Side-chain recognition between a minibinder and a Uma2 family endonuclease

The starting design was a 91-residue minibinder modelled against a Uma2 family endonuclease from an unclassified Okeania. The target sequence may represent just one domain of the protein.

Target: MTQALYRTSFSDFDEFINWYPEESEYHYELHNGVVTQMPKPRGQHSQIAGFLIAELSLEIRHLGLPYFIPKECIVKTDNLSGYEPDVIVVNRDFIQNEPRWEKESTLINPHSALQFELQHTTKKLVYLIK

Starting design: MRKKLIKLLKRIAEFNEEDLPQLLEEDYSGSFEFYVPASGPVIGSNIVPSEEDREFLKAVKRIYPNAEIEPAEDGFWRIRIELKFRKRRKR

This is the structural model for those sequences.
Amino acid sequence: MTQALYRTSFSDFDEFINWYPEESEYHYELHNGVVTQMPKPRGQHSQIAGFLIAELSLEIRHLGLPYFIPKECIVKTDNLSGYEPDVIVVNRDFIQNEPRWEKESTLINPHSALQFELQHTTKKLVYLIK
Amino acid sequence: MRKKLIKLLKRIAEFNEEDLPQLLEEDYSGSFEFYVPASGPVIGSNIVPSEEDREFLKAVKRIYPNAEIEPAEDGFWRIRIELKFRKRRKR
Repeated sequence: MTQALYRTSFSDFDEFINWYPEESEYHYELHNGVVTQMPKPRGQHSQIAGFLIAELSLEIRHLGLPYFIPKECIVKTDNLSGYEPDVIVVNRDFIQNEPRWEKESTLINPHSALQFELQHTTKKLVYLIK
Repeated sequence: MRKKLIKLLKRIAEFNEEDLPQLLEEDYSGSFEFYVPASGPVIGSNIVPSEEDREFLKAVKRIYPNAEIEPAEDGFWRIRIELKFRKRRKR
């Protein structure tokens, strides 16, 4: 049923997440009400993200911080927007207050996380920042 | 908790300066942001920073001089830091 997933806009963030396919082959973001299908990352971008995840995880454990790094997560930024950061560090102490975490790996309060975004210095990937 | 967060921020700055340039084949830029509960009182849409807030925010600015700091909803400081990840130069 991949064709049924071509809706391009929603009137609020909750509609977007309710629409988001449970076993999607693609990653999506919501930008001012418009659904954006995210491109597959380049190898270098993925390598940098993997490095950050590893180094941050080691330091978090060393410092005894109540943080963890999920593989993927969407963060609501306003009623019409939500983004999947390249790397996200989530505060375990706030997760019980996140109603969409368990089933949708989604945070509706940006206070729950420290977020990293990467962009290439030339033209594209502007949509991955902010 | 704030002291540990400062140490994490320092570690991030370290691998941005020492480790990441060795991995890059081209320049990247990026950003990260986070929220921390304020300890000072909320007045309207602003926060009056306590001494503890000022000390913490100063420590953040010492590590990241260009950090953007502003009050956020529910009595949090929102801190956003823009970064440049530069390819290591030869020589």

The binder's first helix lay against the target's helical surface around E55, E59 and L63, with binder R11 forming a salt bridge to target E55. The following loop ran over target F51, I48 and Q44. The binder's first strand then paired with a target strand through backbone hydrogen bonds to Q119, E117 and Q115, ending near target P110 and H111. All structures and outcomes described here were computed, and no affinity measurement supports them.

1. M1A+L5V weakened the modelled interaction relative to the starting design. Binder M1 had rested on target P66, whereas alanine made no lasting contact. In the first helix, L5 had grazed target L65, Y67 and L114, and valine only brushed Y67. Both swaps removed hydrophobic reach, so either could have been responsible.

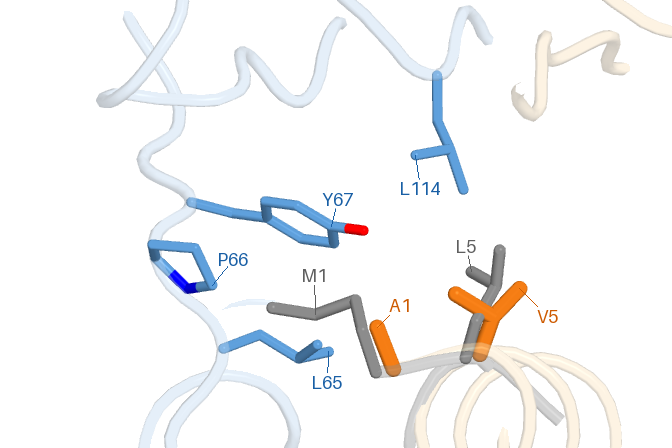
M1A+L5V is shown beside target L65, P66, Y67 and L114, with old side chains in gray, new ones in orange and target residues in blue. Here and below, any dashes link polar atoms that lie close in one sampled model; a bond that most other predictions lack is treated as absent in the text.

2. G30H left predicted binding about the same. In the binder's first strand, histidine settled against target L118, which glycine had only skirted, while binder F85 lost its contact with that leucine. One contact may simply have replaced another. The starting design remained the best design so far.

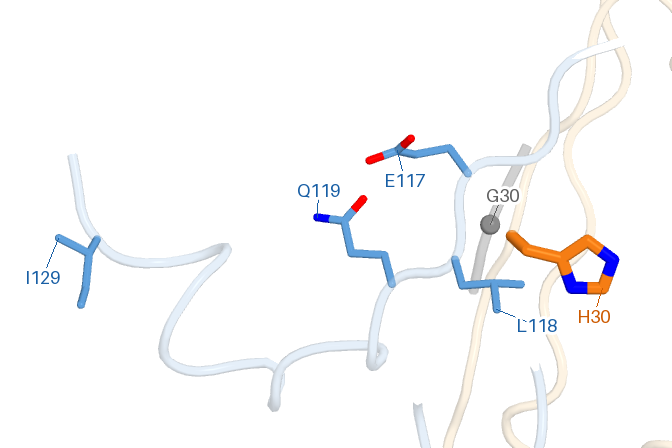
G30H is shown with target E117, L118, Q119 and I129.

3. F15H+F34Y came out far behind in the prediction. Binder F15, in the loop after the first helix, had nestled among target F51, L52, E55 and L56. The more polar histidine lost both leucines, and binder R11 lost its salt bridge. On the first strand, Y34 still met target L114 but brought a hydroxyl to a nonpolar contact. Either change could have been costly.

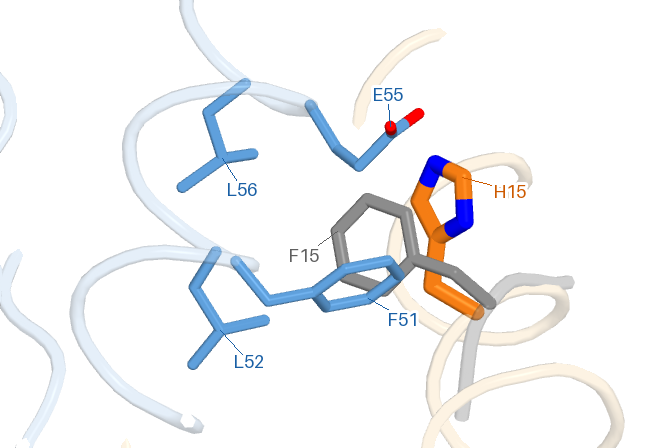
F15H is shown with target F51, L52, E55 and L56.

4. Y28W+E33K was a better predicted binder and became the best design so far. At the start of the binder's first strand, tryptophan kept tyrosine's contacts with target Q44, H45, I48, Q119 and H120 and added a hydrogen bond to Q44. K33 preserved the backbone pairing with target Q115 and also leaned against that residue. Binder L20 gained contact with target I48. The larger ring plausibly filled its site better, although neither swap was tried alone.

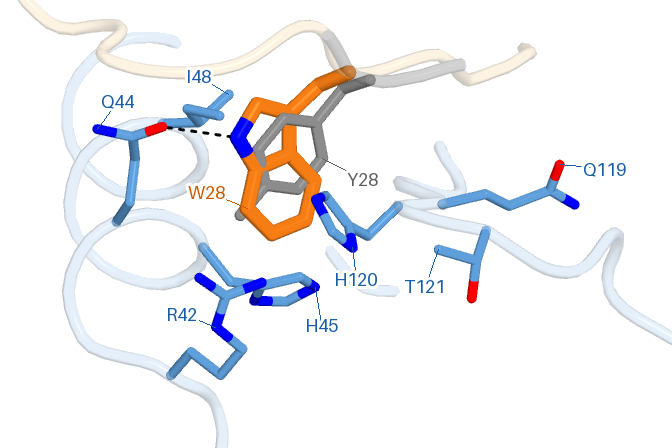
Y28W is shown with target R42, Q44, H45, I48, Q119, H120 and T121.

5. M1Y+E25F was expected to hurt binding. Tyrosine at the binder's terminus gave up target P66 for glancing contacts with L65, Y67 and N91. In the loop, F25 kept the backbone hydrogen bond to target Q44 and lay against it, but binder S29 lost a hydrogen bond to the backbone of target Q119. The added aromatic surface apparently did not offset these losses.

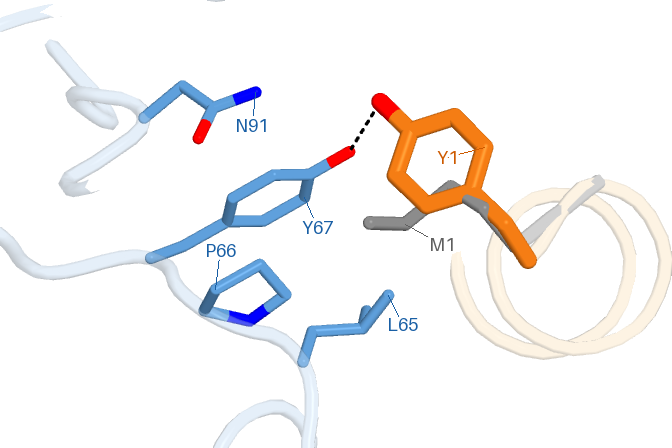
M1Y is shown with target L65, P66, Y67 and N91.

6. S31L+K33W finished roughly level with the best design so far and was not kept. Both binder strand positions retained their backbone hydrogen bonds, to target E117 and Q115 respectively, and tryptophan lay against Q115 as lysine had. Because strand pairing uses main-chain atoms, it can often accommodate quite different side chains.

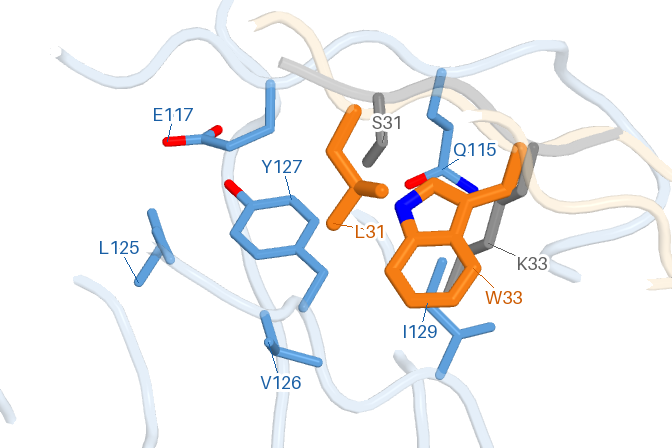
S31L+K33W is shown with target Q115, E117, L125, V126, Y127 and I129.

7. E70Q made no appreciable difference to the prediction and was not carried forward. Neither glutamate nor glutamine at this position in the binder's second strand held a lasting contact with the target, so the charge probably mattered little to the interface.

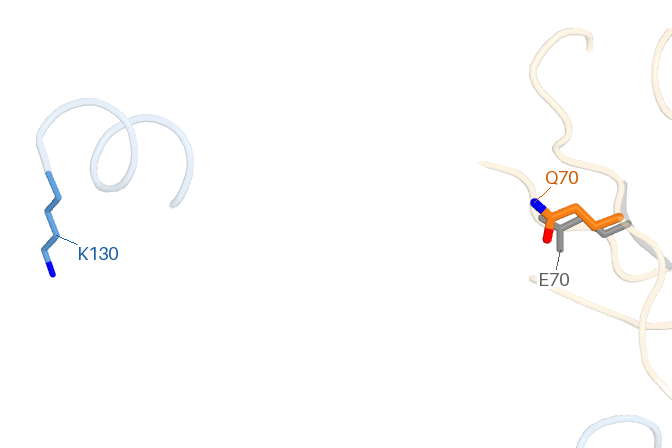
E70Q is shown with target K130.

8. F32K made the modelled interaction much weaker. Phenylalanine in the binder's first strand had rested against target F116. Lysine still reached F116 and also met target L114, but it placed a charged group among hydrophobic side chains. The likely cost was stripping water from that charge, together with the loss of aromatic packing.

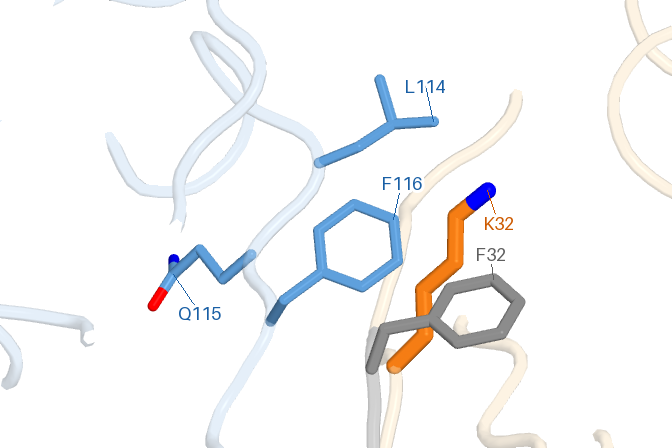
F32K is shown with target L114, Q115 and F116.

9. L20A gave a poorer predicted binder. This loop leucine had bridged target I48 and F51, and alanine held on to neither. Binder F15 also lost target L56, and binder L24 lost target Q44. The leucine therefore seemed both to cover hydrophobic surface and to help seat the surrounding loop.

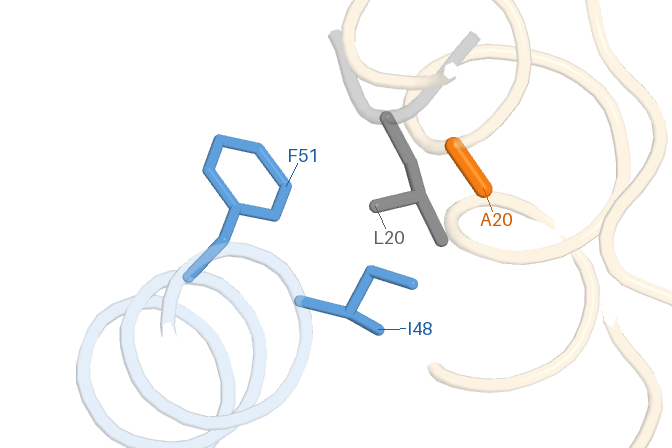
L20A is shown with target I48 and F51.

10. E26R+F76Y left the modelled interaction essentially unchanged, and neither swap was kept. Binder E26, at the end of the loop, had formed a salt bridge with target R42 and a hydrogen bond with H120, and arginine lost both. In the third strand, Y76 touched target H111 as phenylalanine had. The salt bridge appeared dispensable here, perhaps because water competes well for exposed charges.

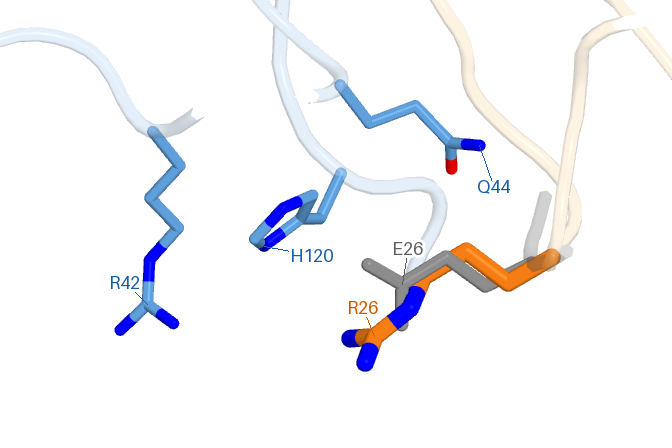
E26R is shown with target R42, Q44 and H120.

11. K33L came out ahead in the prediction and, with W28 retained, became the best design so far. Leucine kept the backbone pairing with target Q115 but gave up lysine's side-chain contact. Elsewhere, binder W28 gained target R42, F32 gained target L56, and Q22 formed a backbone hydrogen bond to target Q47, while binder L8 and L23 lost contacts. The benefit may have come from a subtle reseating of the interface, since the leucine's own contacts did not explain it.

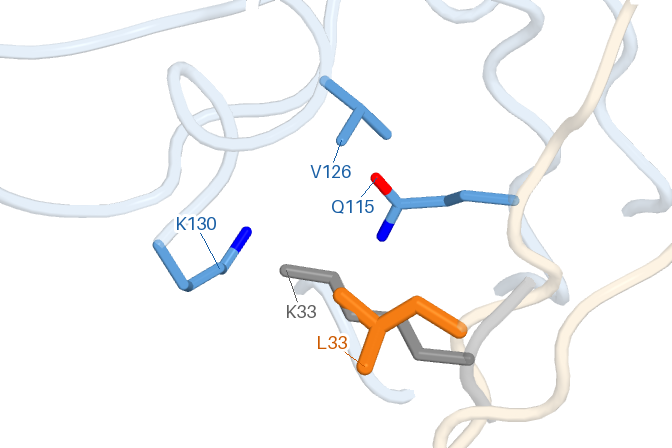
K33L is shown with target Q115, V126 and K130.

12. L33I+Y35E was a much poorer predicted binder. Isoleucine preserved the strand pairing with target Q115. At the strand's end, glutamate still touched target P110 and H111 and hydrogen-bonded to the histidine, but lacked tyrosine's broad ring. Binder L20 lost target I48, and W28 lost target R42. Loss of the ring or altered seating by the beta-branched isoleucine could each have contributed.

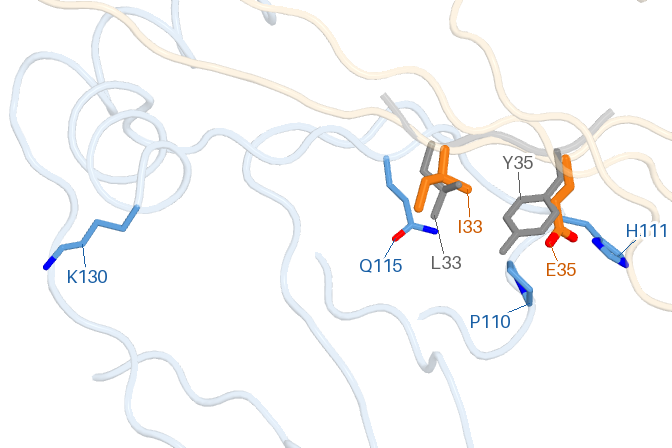
L33I+Y35E is shown with target P110, H111, Q115 and K130.

13. F15I+R89K fell behind the best design so far in predicted binding. Isoleucine at binder position 15 kept target F51 and E55 but missed L52 and L56, just as histidine had. Position 89, in the binder's tail, stayed clear of the target with either residue. Position 15 was thus the likelier cause, suggesting that it needed phenylalanine's reach as well as hydrophobicity.

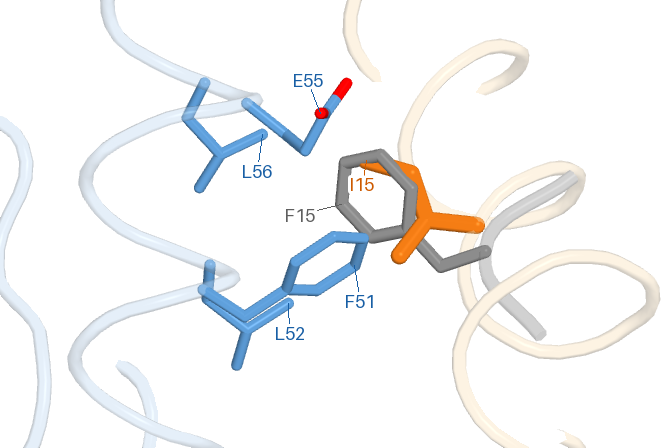
F15I is shown with target F51, L52, E55 and L56.

14. E25K+K58R weakened the modelled interaction. In the binder's loop, K25 made a backbone hydrogen bond to target Q44, which glutamate had only brushed. Position 58, in the second helix, had no lasting target contact before or after. Binder Q22 lost its bond to target Q47 and binder L83 lost target F116, but the contacts offered no clear cause.

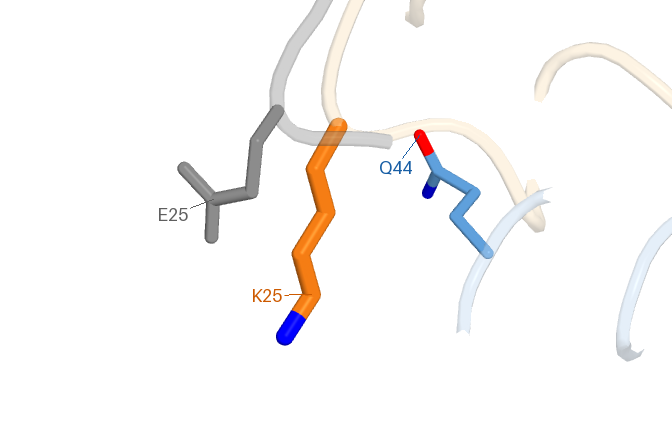
E25K is shown with target Q44.

15. F15I+D19E also produced a poorer predicted binder. Isoleucine again failed to reach target L52 and L56. The longer acid at binder loop position 19 still touched target F51 but brought its charge close to target E55, and the binder shifted on the target. Repulsion may have added to the loss of hydrophobic contact.

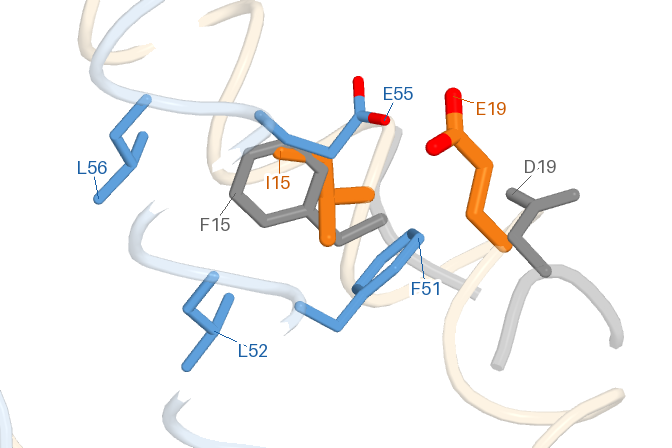
F15I+D19E is shown with target F51, L52, E55 and L56.

16. L33Y+R78K was expected to hurt binding. Tyrosine kept the strand pairing, added a hydrogen bond to target Q115, and lay against Q115 and L128. In the binder's third strand, K78 lost arginine's faint contact with target K130. Binder L20 lost target I48 and F32 lost target L56, so the local gains may have come at the expense of hydrophobic fit elsewhere.

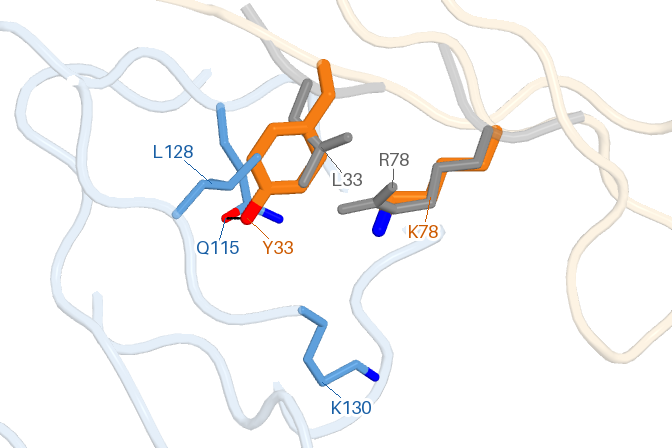
L33Y+R78K is shown with target Q115, L128 and K130.

17. Y35E on its own came out behind in the prediction. The binder's glutamate hydrogen-bonded to target H111 but no longer covered P110 and H111 as tyrosine had. An aromatic face suits proline and histidine rings, and the polar bond was apparently a poor substitute. The setback was smaller than with L33I+Y35E, suggesting that isoleucine had added a cost of its own.

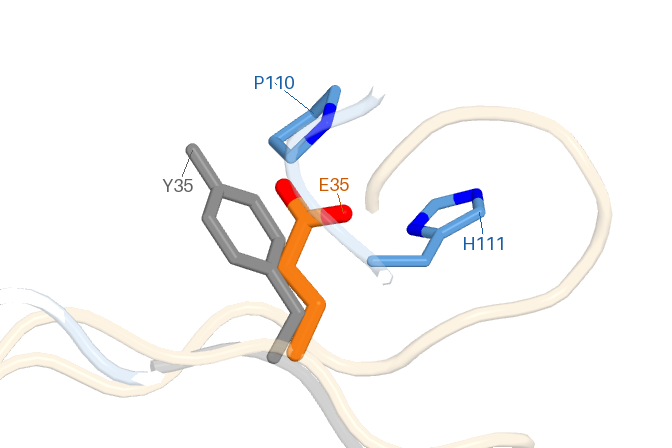
Y35E is shown with target P110 and H111.

18. E26K+F34M weakened the modelled interaction severely. Binder K26 kept the hydrogen bond to target H120 but replaced the salt bridge to R42 with a close approach of like charges. M34 still touched target L114, though without a rigid ring, and binder F32 lost target L56. Since arginine had been tolerated at position 26, suspicion fell on F34M or on lysine's particular placement, and the pair could not distinguish them.

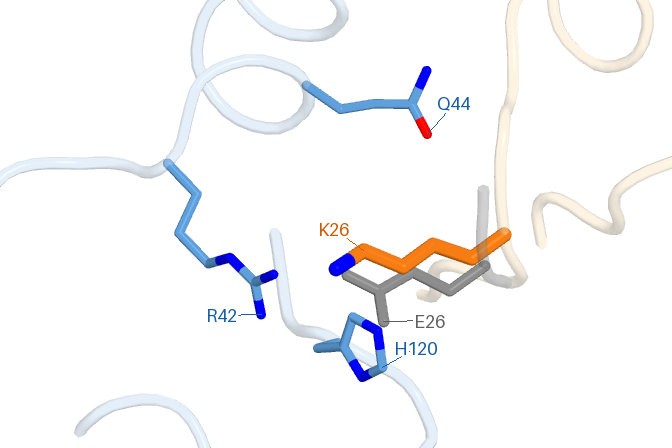
E26K is shown with target R42, Q44 and H120.

The best design overall was design 11, which differed from the start by Y28W+E33L, position 33 having passed through lysine. It was a better predicted binder than the starting design, and its interface was modelled with confidence.

Final design: MRKKLIKLLKRIAEFNEEDLPQLLEEDWSGSFLFYVPASGPVIGSNIVPSEEDREFLKAVKRIYPNAEIEPAEDGFWRIRIELKFRKRRKR

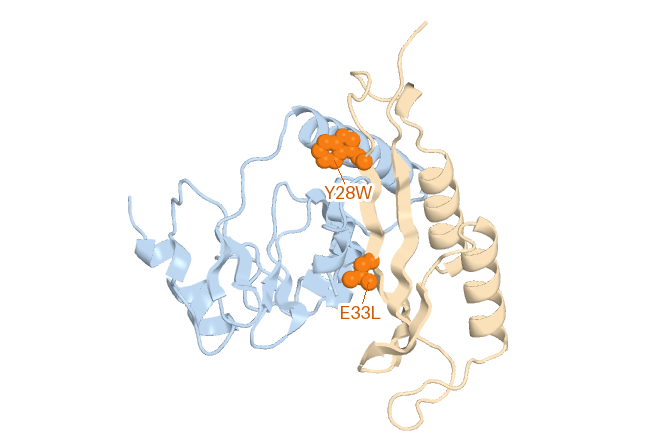
The whole final complex is shown with the target in pale blue, the binder in pale orange and the side chains that differ from the start as orange spheres.

For this target, the predictions favored a paired strand flanked by large hydrophobic side chains. Binder positions 29, 31 and 33 supplied backbone hydrogen bonds to target Q119, E117 and Q115. Single swaps supported keeping phenylalanine at binder position 32 against target L56 and F116, leucine at 20 across target I48 and F51, and tyrosine at 35 over target P110 and H111. They also favored leucine over lysine at 33. Paired swaps gave less direct support to phenylalanine at binder position 15 for reaching target L52 and L56, tryptophan at 28 beside target Q44, H45 and I48, and phenylalanine at 34 against target L114.

The changes to avoid, according to the predictions, were a charge at binder position 32 or 35, a shortened side chain at 20, and probably any replacement of F15 or F34 with a smaller or more polar residue. Like charges close to target E55 or R42 were also suspect. An added hydrogen bond or contact was not enough for a predicted gain when the hydrophobic fit suffered.